The target is a DUF6883 domain-containing protein from Cyanophyceae.

Target sequence: MCGESRKHGSEWESGVVKPPSTPNNGNQAEISLQKLVGYCLNQEHSSGKHKARVFASVLGITTNNAEVLRELIQKAAIEGEVIQQDITDFGQQFKVDWTVPNTAGIELRTIWEITLTNSNPRLISAFLKL

Starting antibody Fv, numbered sequentially along each chain: VH: EVQLQESGPGLVQPSQSLSITCTVSGFSLTSSSIHWVRQSPGKGLEWLGVIYLLGITNYNAAFISRLSISKDNSKSQVFFKMNSLQTNDTAIYFCVRSILYFQSFDYWGQGTLVTVSA VL: DVLMTQTPLSLPVSLGDQASISCRSSQTLLDSDGDNYLEWYLQKPGQSPKLLIYKASNRFSGVPDRFSGSGSGTDFTLKISRVEAADLGVYYCFQNLNLPYTFGGGTKLEIK

Folding the sequences together gives this model.
């Protein structure tokens, strides 16, 4: 039963694929504190250090308050927009963008995986898009 | 036009608390961090702390036991409170905007002089 | 804490002279991203400090090109090619790599 009168935009009438939805099983997302401390917020990590510095300088989030980032990532997993996905015979990897509330458009990108044996999204990476 | 303006008590007695309100205009507290810096004859310029976009704070360790920074985004106000003032806390106190990502101080308030005197 | 040491403490000049101010930090300010997190500020009499140079060598918007910053690691210099009356005041170096952020003690640029 359709409840409201408006559609999301008019582009849907052109035969385009529907806009991406929120992640499946987002409320069951697996967000490892070790991943946050050891990689996403690790300013000494060889490949992630630039992104970790951005969390610190923009939001004040470091390894010392990693739980704050975990809460933001959990919200992103529930409310965020899936913007890209790669589906294989063995599972799926996808990217989610989410605008951090109470900021002027700061976007958090998270990268997730789902496997054939675990349908819950598991966090691979998180960083601020700037 | 970007502006920051401090409002404080002027004169404070030793052991009392200091409260300063920084009112900002021309930008949103959801887009910039606000820092506090003081200037005194004995110590020059000292960075005291910062409040980030989401309300997370970092304090200079020398002040962390007696300093509290908070804000109200809807009022465009940042609140500075420091307890247990002594005469060497006499200084001009500034609220300062930083450029997002660089933590460079592009706009300063005019400062408010706080004198701690018995 | 990163100690910031400026020399000289006072720099008397004549208008039109070149001026050079040194800042030395107790720890490297060169980050793994290749940038030096060293800034220069000018405080004119009766005013708040104003940003001149960020990331050691970049002039902030509106800053005249007679101001130039140089240096890397622990040793930095601000040069003013032709001092004008508007340039008089106290110059501070500042590091924003490590918390707590710290300022140098200042260099007063004044008329001889």
């Amino acid at each position: 039963m359709c409840g409201e009168s408006r559609k999301h935009g008019s582009e849907w009438e052109s035969g385009v694929v529907k806009p991406p939805s929120t992640p499946n099983n987002g409320n069951q997302a697996e967000i490892s504190l070790q991943k946050l401390v050891g990689y996403c917020l690790n300013q000494e990590h060889s490949s992630g250090k630039h992104k970790a510095r951005v969390f610190a300088s923009v939001l004040g989030i470091t390894t010392n308050n990693a739980e704050v980032l975990r809460e933001l990532i959990q919200k992103a997993a529930i409310e965020g927009e899936v913007i890209q996905q790669d589906i294989t015979d063995f599972g799926q990897q996808f990217k989610v963008d989410w605008t951090v509330p109470n900021t002027a458009g700061i976007e958090l990108r998270t990268i997730w995986e789902i496997t054939l044996t675990n349908s819950n999204p598991r966090l691979i990476s998180a960083f601020l898009k700037l | 036009e970007v502006q920051l303006q401090e409002s404080g008590p002027g004169l404070v007695q030793p052991s009392q608390s200091l409260s300063i309100t920084c009112t900002v205009s021309g930008f949103s507290l959801t887009s910039s961090s606000i820092h506090w810096v003081r200037q005194s004859p004995g110590k020059g310029l000292e960075w005291l702390g910062v409040i980030y976009l989401l309300g997370i704070t970092n304090y200079n360790a020398a002040f962390i036991s007696r300093l509290s920074i908070s804000k109200d985004n809807s009022k465009s106000q940042v609140f500075f409170k420091m307890n247990s003032l002594q005469t060497n806390d006499t200084a001009i106190y500034f609220c300062v905007r930083s450029i997002l990502y660089f933590q460079s101080f592009d706009y300063w308030g005019q400062g408010t002089l706080v004198t701690v005197s018995a | 804490d990163v100690l910031m040491t400026q020399t000289p403490l006072s720099l008397p000049v004549s208008l039109g002279d070149q001026a050079s101010i040194s800042c030395r930090s107790s720890q490297t300010l060169l980050d793994s991203d290749g940038d030096n997190y060293l800034e220069w500020y000018l405080q004119k009499p009766g005013q708040s400090p104003k940003l001149l140079i960020y990331k050691a060598s970049n002039r902030f918007s509106g800053v005249p090109d007679r101001f130039s910053g140089s240096g890397s690691g622990t040793d930095f210099t601000l040069k003013i090619s032709r001092v004008e009356a508007a340039d008089l005041g106290v110059y501070y170096c500042f590091q924003n790599l490590n918390l707590p952020y710290t300022f140098g003690g200042g260099t007063k640029l004044e008329i001889k």

All structures and binding changes described here are computed predictions rather than measurements.

The predicted effect of heavy-chain T30M+L54F on binding is strongly detrimental. Originally, Thr30 in CDR-H1 lies against the target's Asn102–Ala104 loop, and Leu54 in CDR-H2 contacts target Leu59, Leu72, Val100 and Thr103. The variant has no reliable pose. Either larger side chain may crowd the site, and the starting design remains the running best.

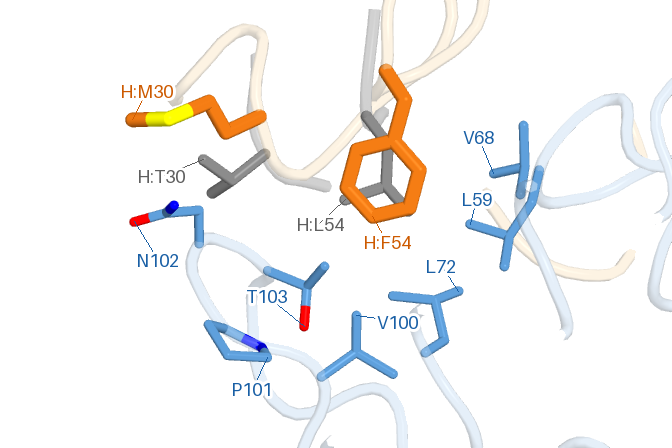
Heavy-chain T30M+L54F near target Leu59, Leu72 and Val100–Thr103, with old side chains gray, new ones orange and target residues blue. Each close-up shows one of several predicted models, with close polar atoms joined by dashes; a bond that most other predictions lack is treated as absent in the text.

The variant with heavy-chain I99N plus light-chain L97F shows improved predicted binding. In CDR-L3, Phe97 rests against target Arg53, which leucine only grazed, and aromatic rings often pair well with arginine. Position 99 in CDR-H3 makes no lasting contact either way, while heavy-chain Tyr101 loses target Val58 and Leu130, and heavy-chain Gln103 its hydrogen bond to target Ser57. The contributions cannot be separated, and both substitutions enter the running best.

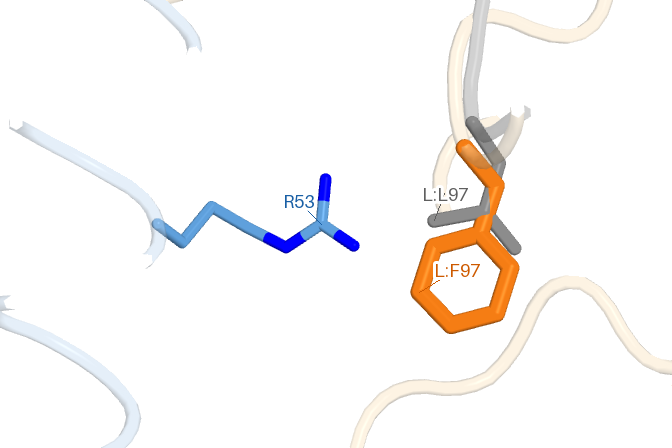
Light-chain L97F beside target Arg53.

With heavy-chain T30N, predicted association seems to hold. Asparagine keeps the packing on target Asn102 and Thr103 and the backbone hydrogen bond to Ala104, adding some packing on the latter. A bond between backbones needs no particular side chain, which may explain the tolerance. Thr30 is retained.

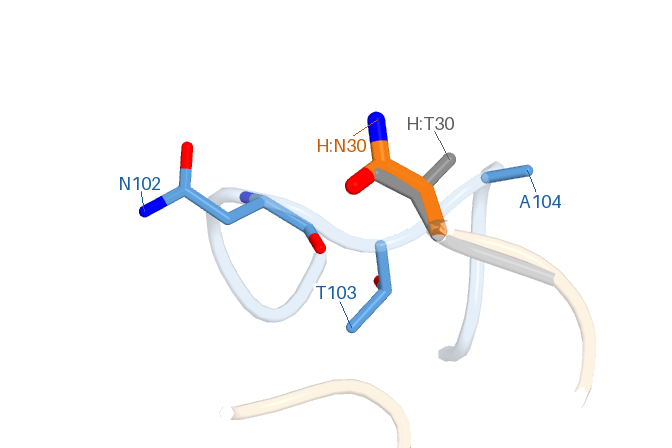
Heavy-chain T30N beside target Asn102, Thr103 and Ala104.

The modelled effect of heavy-chain Y52H plus light-chain F97L is sharply unfavorable. In CDR-H2, Tyr52 covers target Ser57, Leu59 and Gly60, whereas histidine misses Ser57. The restored Leu97 hydrogen-bonds to target Arg53 through its backbone but lacks the ring's packing. Either loss could matter, and the step is discarded.

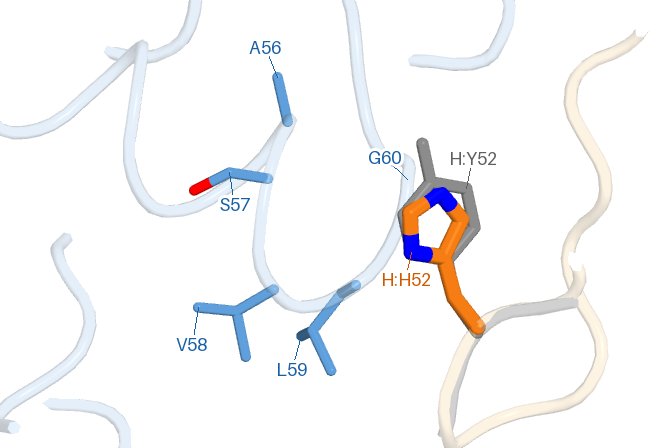
Heavy-chain Y52H beside target Ala56–Gly60.

The heavy-chain S31F+L54R variant shows greatly reduced predicted binding and is dropped. Ser31 in CDR-H1 only brushed target Ala104, while Leu54 nestled against target Leu59, Val100 and Thr103. No dependable pose remains. A charge in that largely nonpolar patch is a plausible cause, although the bulk of Phe31 may contribute.

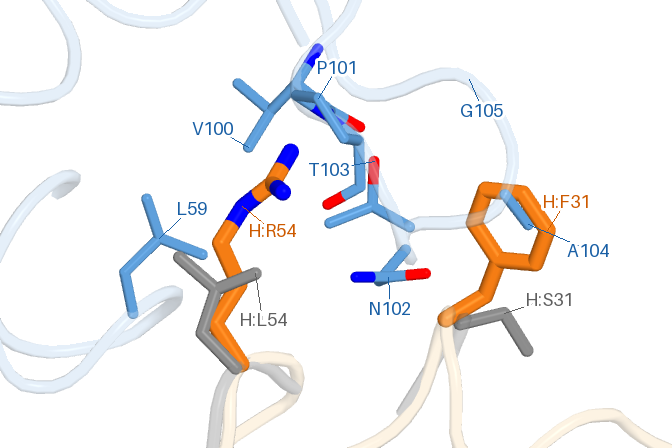
Heavy-chain S31F+L54R, laid onto the earlier design's pose, near target Leu59 and Val100–Gly105.

With heavy-chain Y52S, modelled association deteriorates severely. Serine cannot span target Ser57, Leu59 and Gly60 as tyrosine does, and the complex has no trustworthy pose. This step isolates position 52 and suggests that its broad side chain anchors the interface. Tyr52 stays.

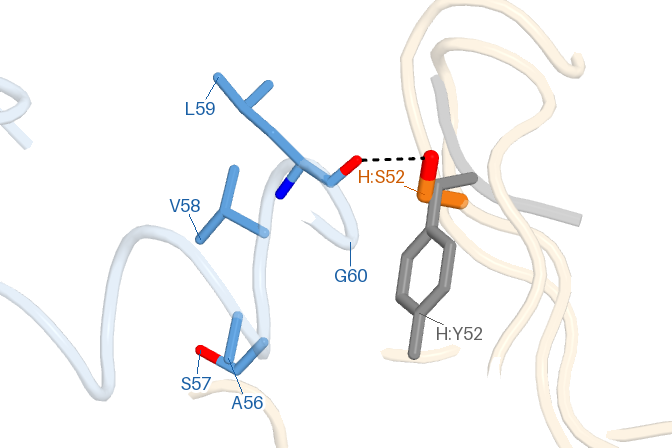
Heavy-chain Y52S beside target Ala56–Gly60.

The effect of heavy-chain T30S+S31N on binding is predicted to be detrimental. Ser30 hydrogen-bonds to the backbone of target Asn102 and still touches Thr103, while Asn31 packs against target Ala104 and bonds to its backbone. However, the backbone bond from position 30 to Ala104 disappears, as does heavy-chain Leu54's contact with target Thr103. The new bonds apparently fail to compensate, and neither substitution is kept.

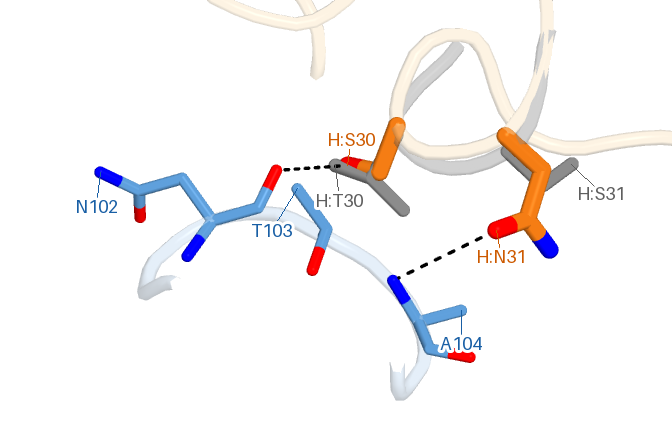
Heavy-chain T30S+S31N beside target Asn102, Thr103 and Ala104.

The variant with heavy-chain I56F plus light-chain S32D shows far weaker predicted binding and is set aside. Ile56 in CDR-H2 lay against target Gly60, and Ser32 in CDR-L1 against target Lys49. Although aspartate might be expected to attract lysine, no credible pose emerges, leaving the cause unresolved.

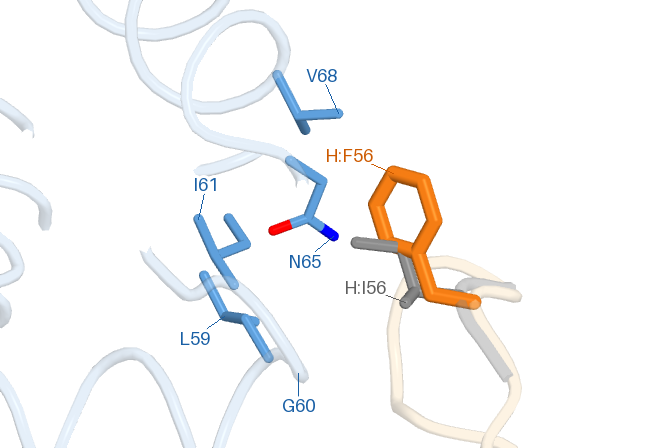
Heavy-chain I56F near target Leu59, Gly60, Ile61, Asn65 and Val68.

With heavy-chain S33P+S98L, predicted association seems to improve. Neither serine held a steady contact, whereas Pro33 in CDR-H1 lightly touches target Ser57 and Val58, and Leu98 in CDR-H3 grazes Ser57. Elsewhere, heavy-chain Tyr52 gains target Val58, heavy-chain Leu54 gains target Asn102, and heavy-chain Gln103 trades packing for a hydrogen bond with target Ser57. The nonpolar pair may settle the loops around this helical segment, and both join the running best.

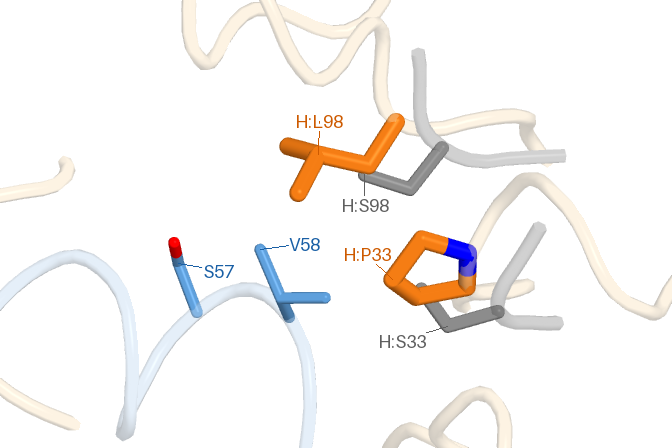
Heavy-chain S33P+S98L beside target Ser57 and Val58.

The computed effect of heavy-chain Q103G plus light-chain S32A is roughly neutral. Glycine gives up CDR-H3's hydrogen bond to target Ser57, and alanine loses the contact with target Lys49. Both interactions therefore appear dispensable, but the running best is unchanged.

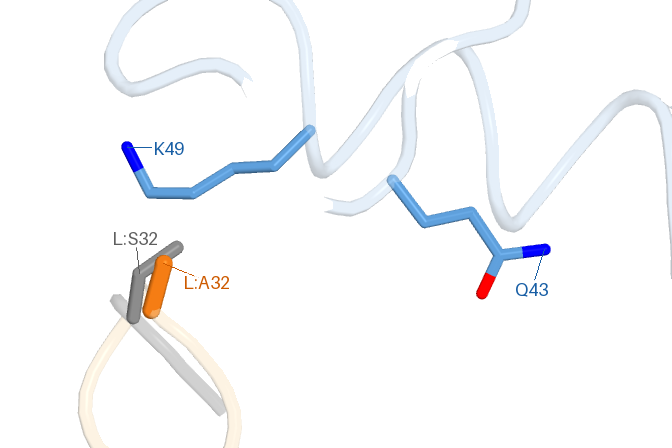
Light-chain S32A near target Gln43 and Lys49.

The heavy-chain L53H variant shows markedly reduced modelled binding. Leu53 in CDR-H2 fits against target Val58 and Thr103 and forms a backbone hydrogen bond with Val58. With histidine, no reliable pose is found, perhaps because a rigid, polar ring suits this space poorly. Leucine is retained.

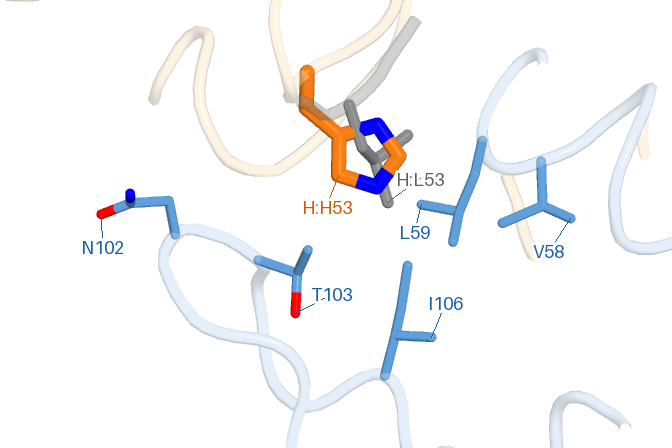
Heavy-chain L53H among target Val58, Leu59, Asn102, Thr103 and Ile106.

With heavy-chain L100I, association is predicted to improve. Both isomers pack against target Val58, but with isoleucine the neighboring heavy-chain Tyr101 regains target Leu130. Branching closer to the backbone may adjust CDR-H3 while preserving its hydrophobic contact. Ile100 enters the running best.

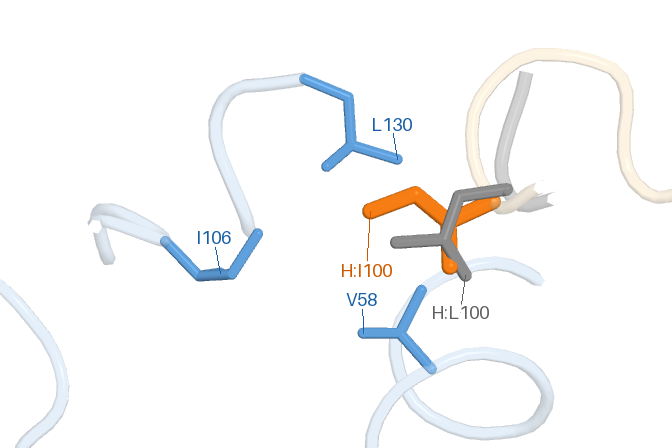
Heavy-chain L100I near target Val58, Ile106 and Leu130.

The predicted effect of heavy-chain Y52V is unfavorable. Valine keeps target Val58, Leu59 and Gly60 but falls short of Ser57. Heavy-chain Pro33 also loses target Val58, although heavy-chain Leu54 picks up target Thr103. A small hydrophobic group seems only a partial replacement for tyrosine, which stays.

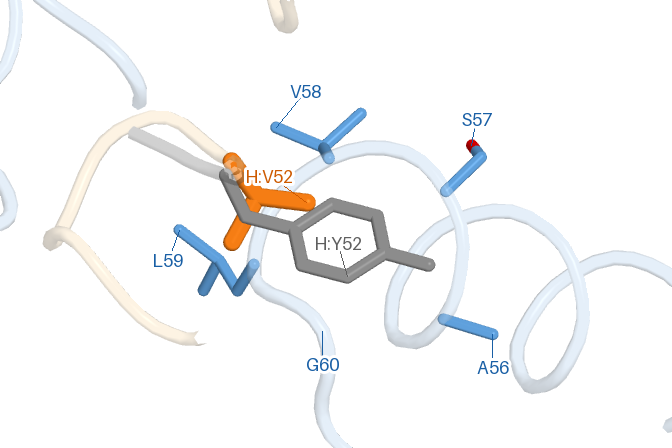
Heavy-chain Y52V beside target Ala56–Gly60.

The light-chain D33E variant shows essentially unchanged predicted binding. Asp33 in CDR-L1 merely brushes target His50, and the longer glutamate makes equally faint contacts with target Ser47, Gly48, His50 and Lys51. Extra reach apparently adds little here, and aspartate is kept.

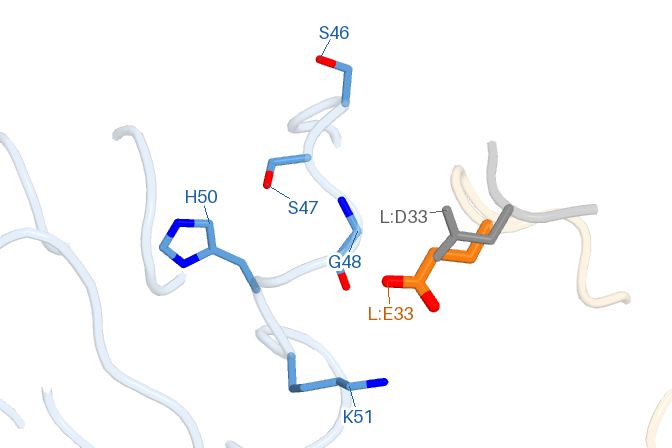
Light-chain D33E near target Ser46–Gly48, His50 and Lys51.

With heavy-chain Y52E+I56Y, computed association deteriorates sharply. Glu52 retains target Leu59 and Gly60 but loses Ser57 and Val58, while Tyr56 keeps target Gly60 and adds Val68. Heavy-chain Pro33 and Leu54 lose target Val58 and Val100, respectively. Losing the ring at 52 fits the earlier declines, though Tyr56 may share responsibility. Neither is carried forward.

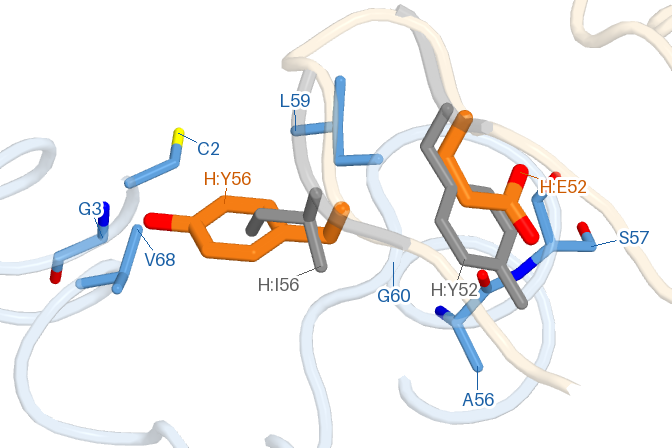
Heavy-chain Y52E+I56Y near target Ala56, Ser57, Leu59, Gly60 and Val68.

The modelled effect of heavy-chain T30W+I56W is detrimental, and the pair is discarded. Trp30 preserves threonine's contacts and backbone bond while adding packing on target Ala104. Trp56 exchanges target Gly60 for Val68. That shift may be the cost, but neither substitution is tested alone.

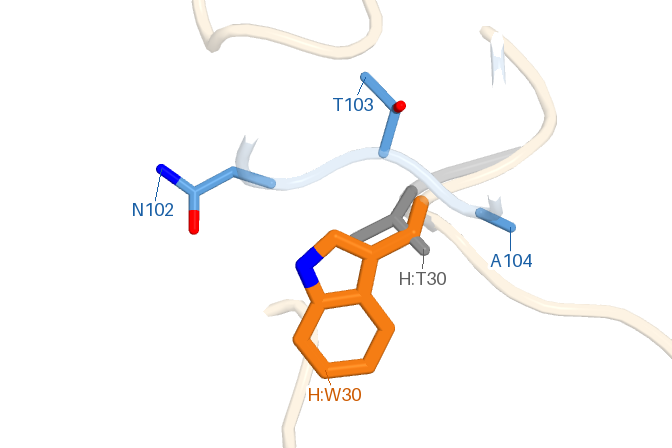
Heavy-chain T30W beside target Asn102, Thr103 and Ala104.

The best design overall carries heavy-chain S33P+S98L+I99N+L100I and light-chain L97F. It has a confidently modelled interface and is predicted to bind far better than the starting design.

Final sequence: VH: EVQLQESGPGLVQPSQSLSITCTVSGFSLTSSPIHWVRQSPGKGLEWLGVIYLLGITNYNAAFISRLSISKDNSKSQVFFKMNSLQTNDTAIYFCVRLNIYFQSFDYWGQGTLVTVSA VL: DVLMTQTPLSLPVSLGDQASISCRSSQTLLDSDGDNYLEWYLQKPGQSPKLLIYKASNRFSGVPDRFSGSGSGTDFTLKISRVEAADLGVYYCFQNFNLPYTFGGGTKLEIK

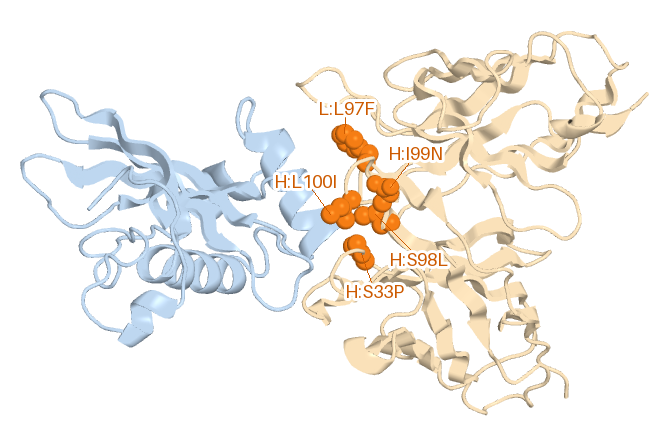
The final complex, with the target pale blue, the binder pale orange and side chains that differ from the start as orange spheres.

The predictions favor close, largely nonpolar packing around target Ser57–Gly60. The clearest preferences are in the heavy chain: a broad tyrosine at 52, leucine at 53, and isoleucine at 100 against target Val58, with heavy-chain Tyr101 reaching target Leu130. Heavy-chain Pro33 and Leu98 are favored as a pair. Light-chain Phe97, which joins light-chain Tyr37 against target Arg53, also appears useful, although it is never varied alone.

Heavy-chain position 30 accepts threonine or asparagine, both keeping the backbone bond to target Ala104. Aliphatic residues remain the safer choice at heavy-chain 54, against target Leu59 and Val100, and 56, against target Gly60, since every bulkier replacement belongs to a pair with weaker predicted binding. Heavy-chain 103 and light-chain 32 and 33 tolerate some change. The predictions argue against small or polar replacements for heavy-chain Tyr52, histidine at heavy-chain 53 and, less certainly, charges within this hydrophobic patch.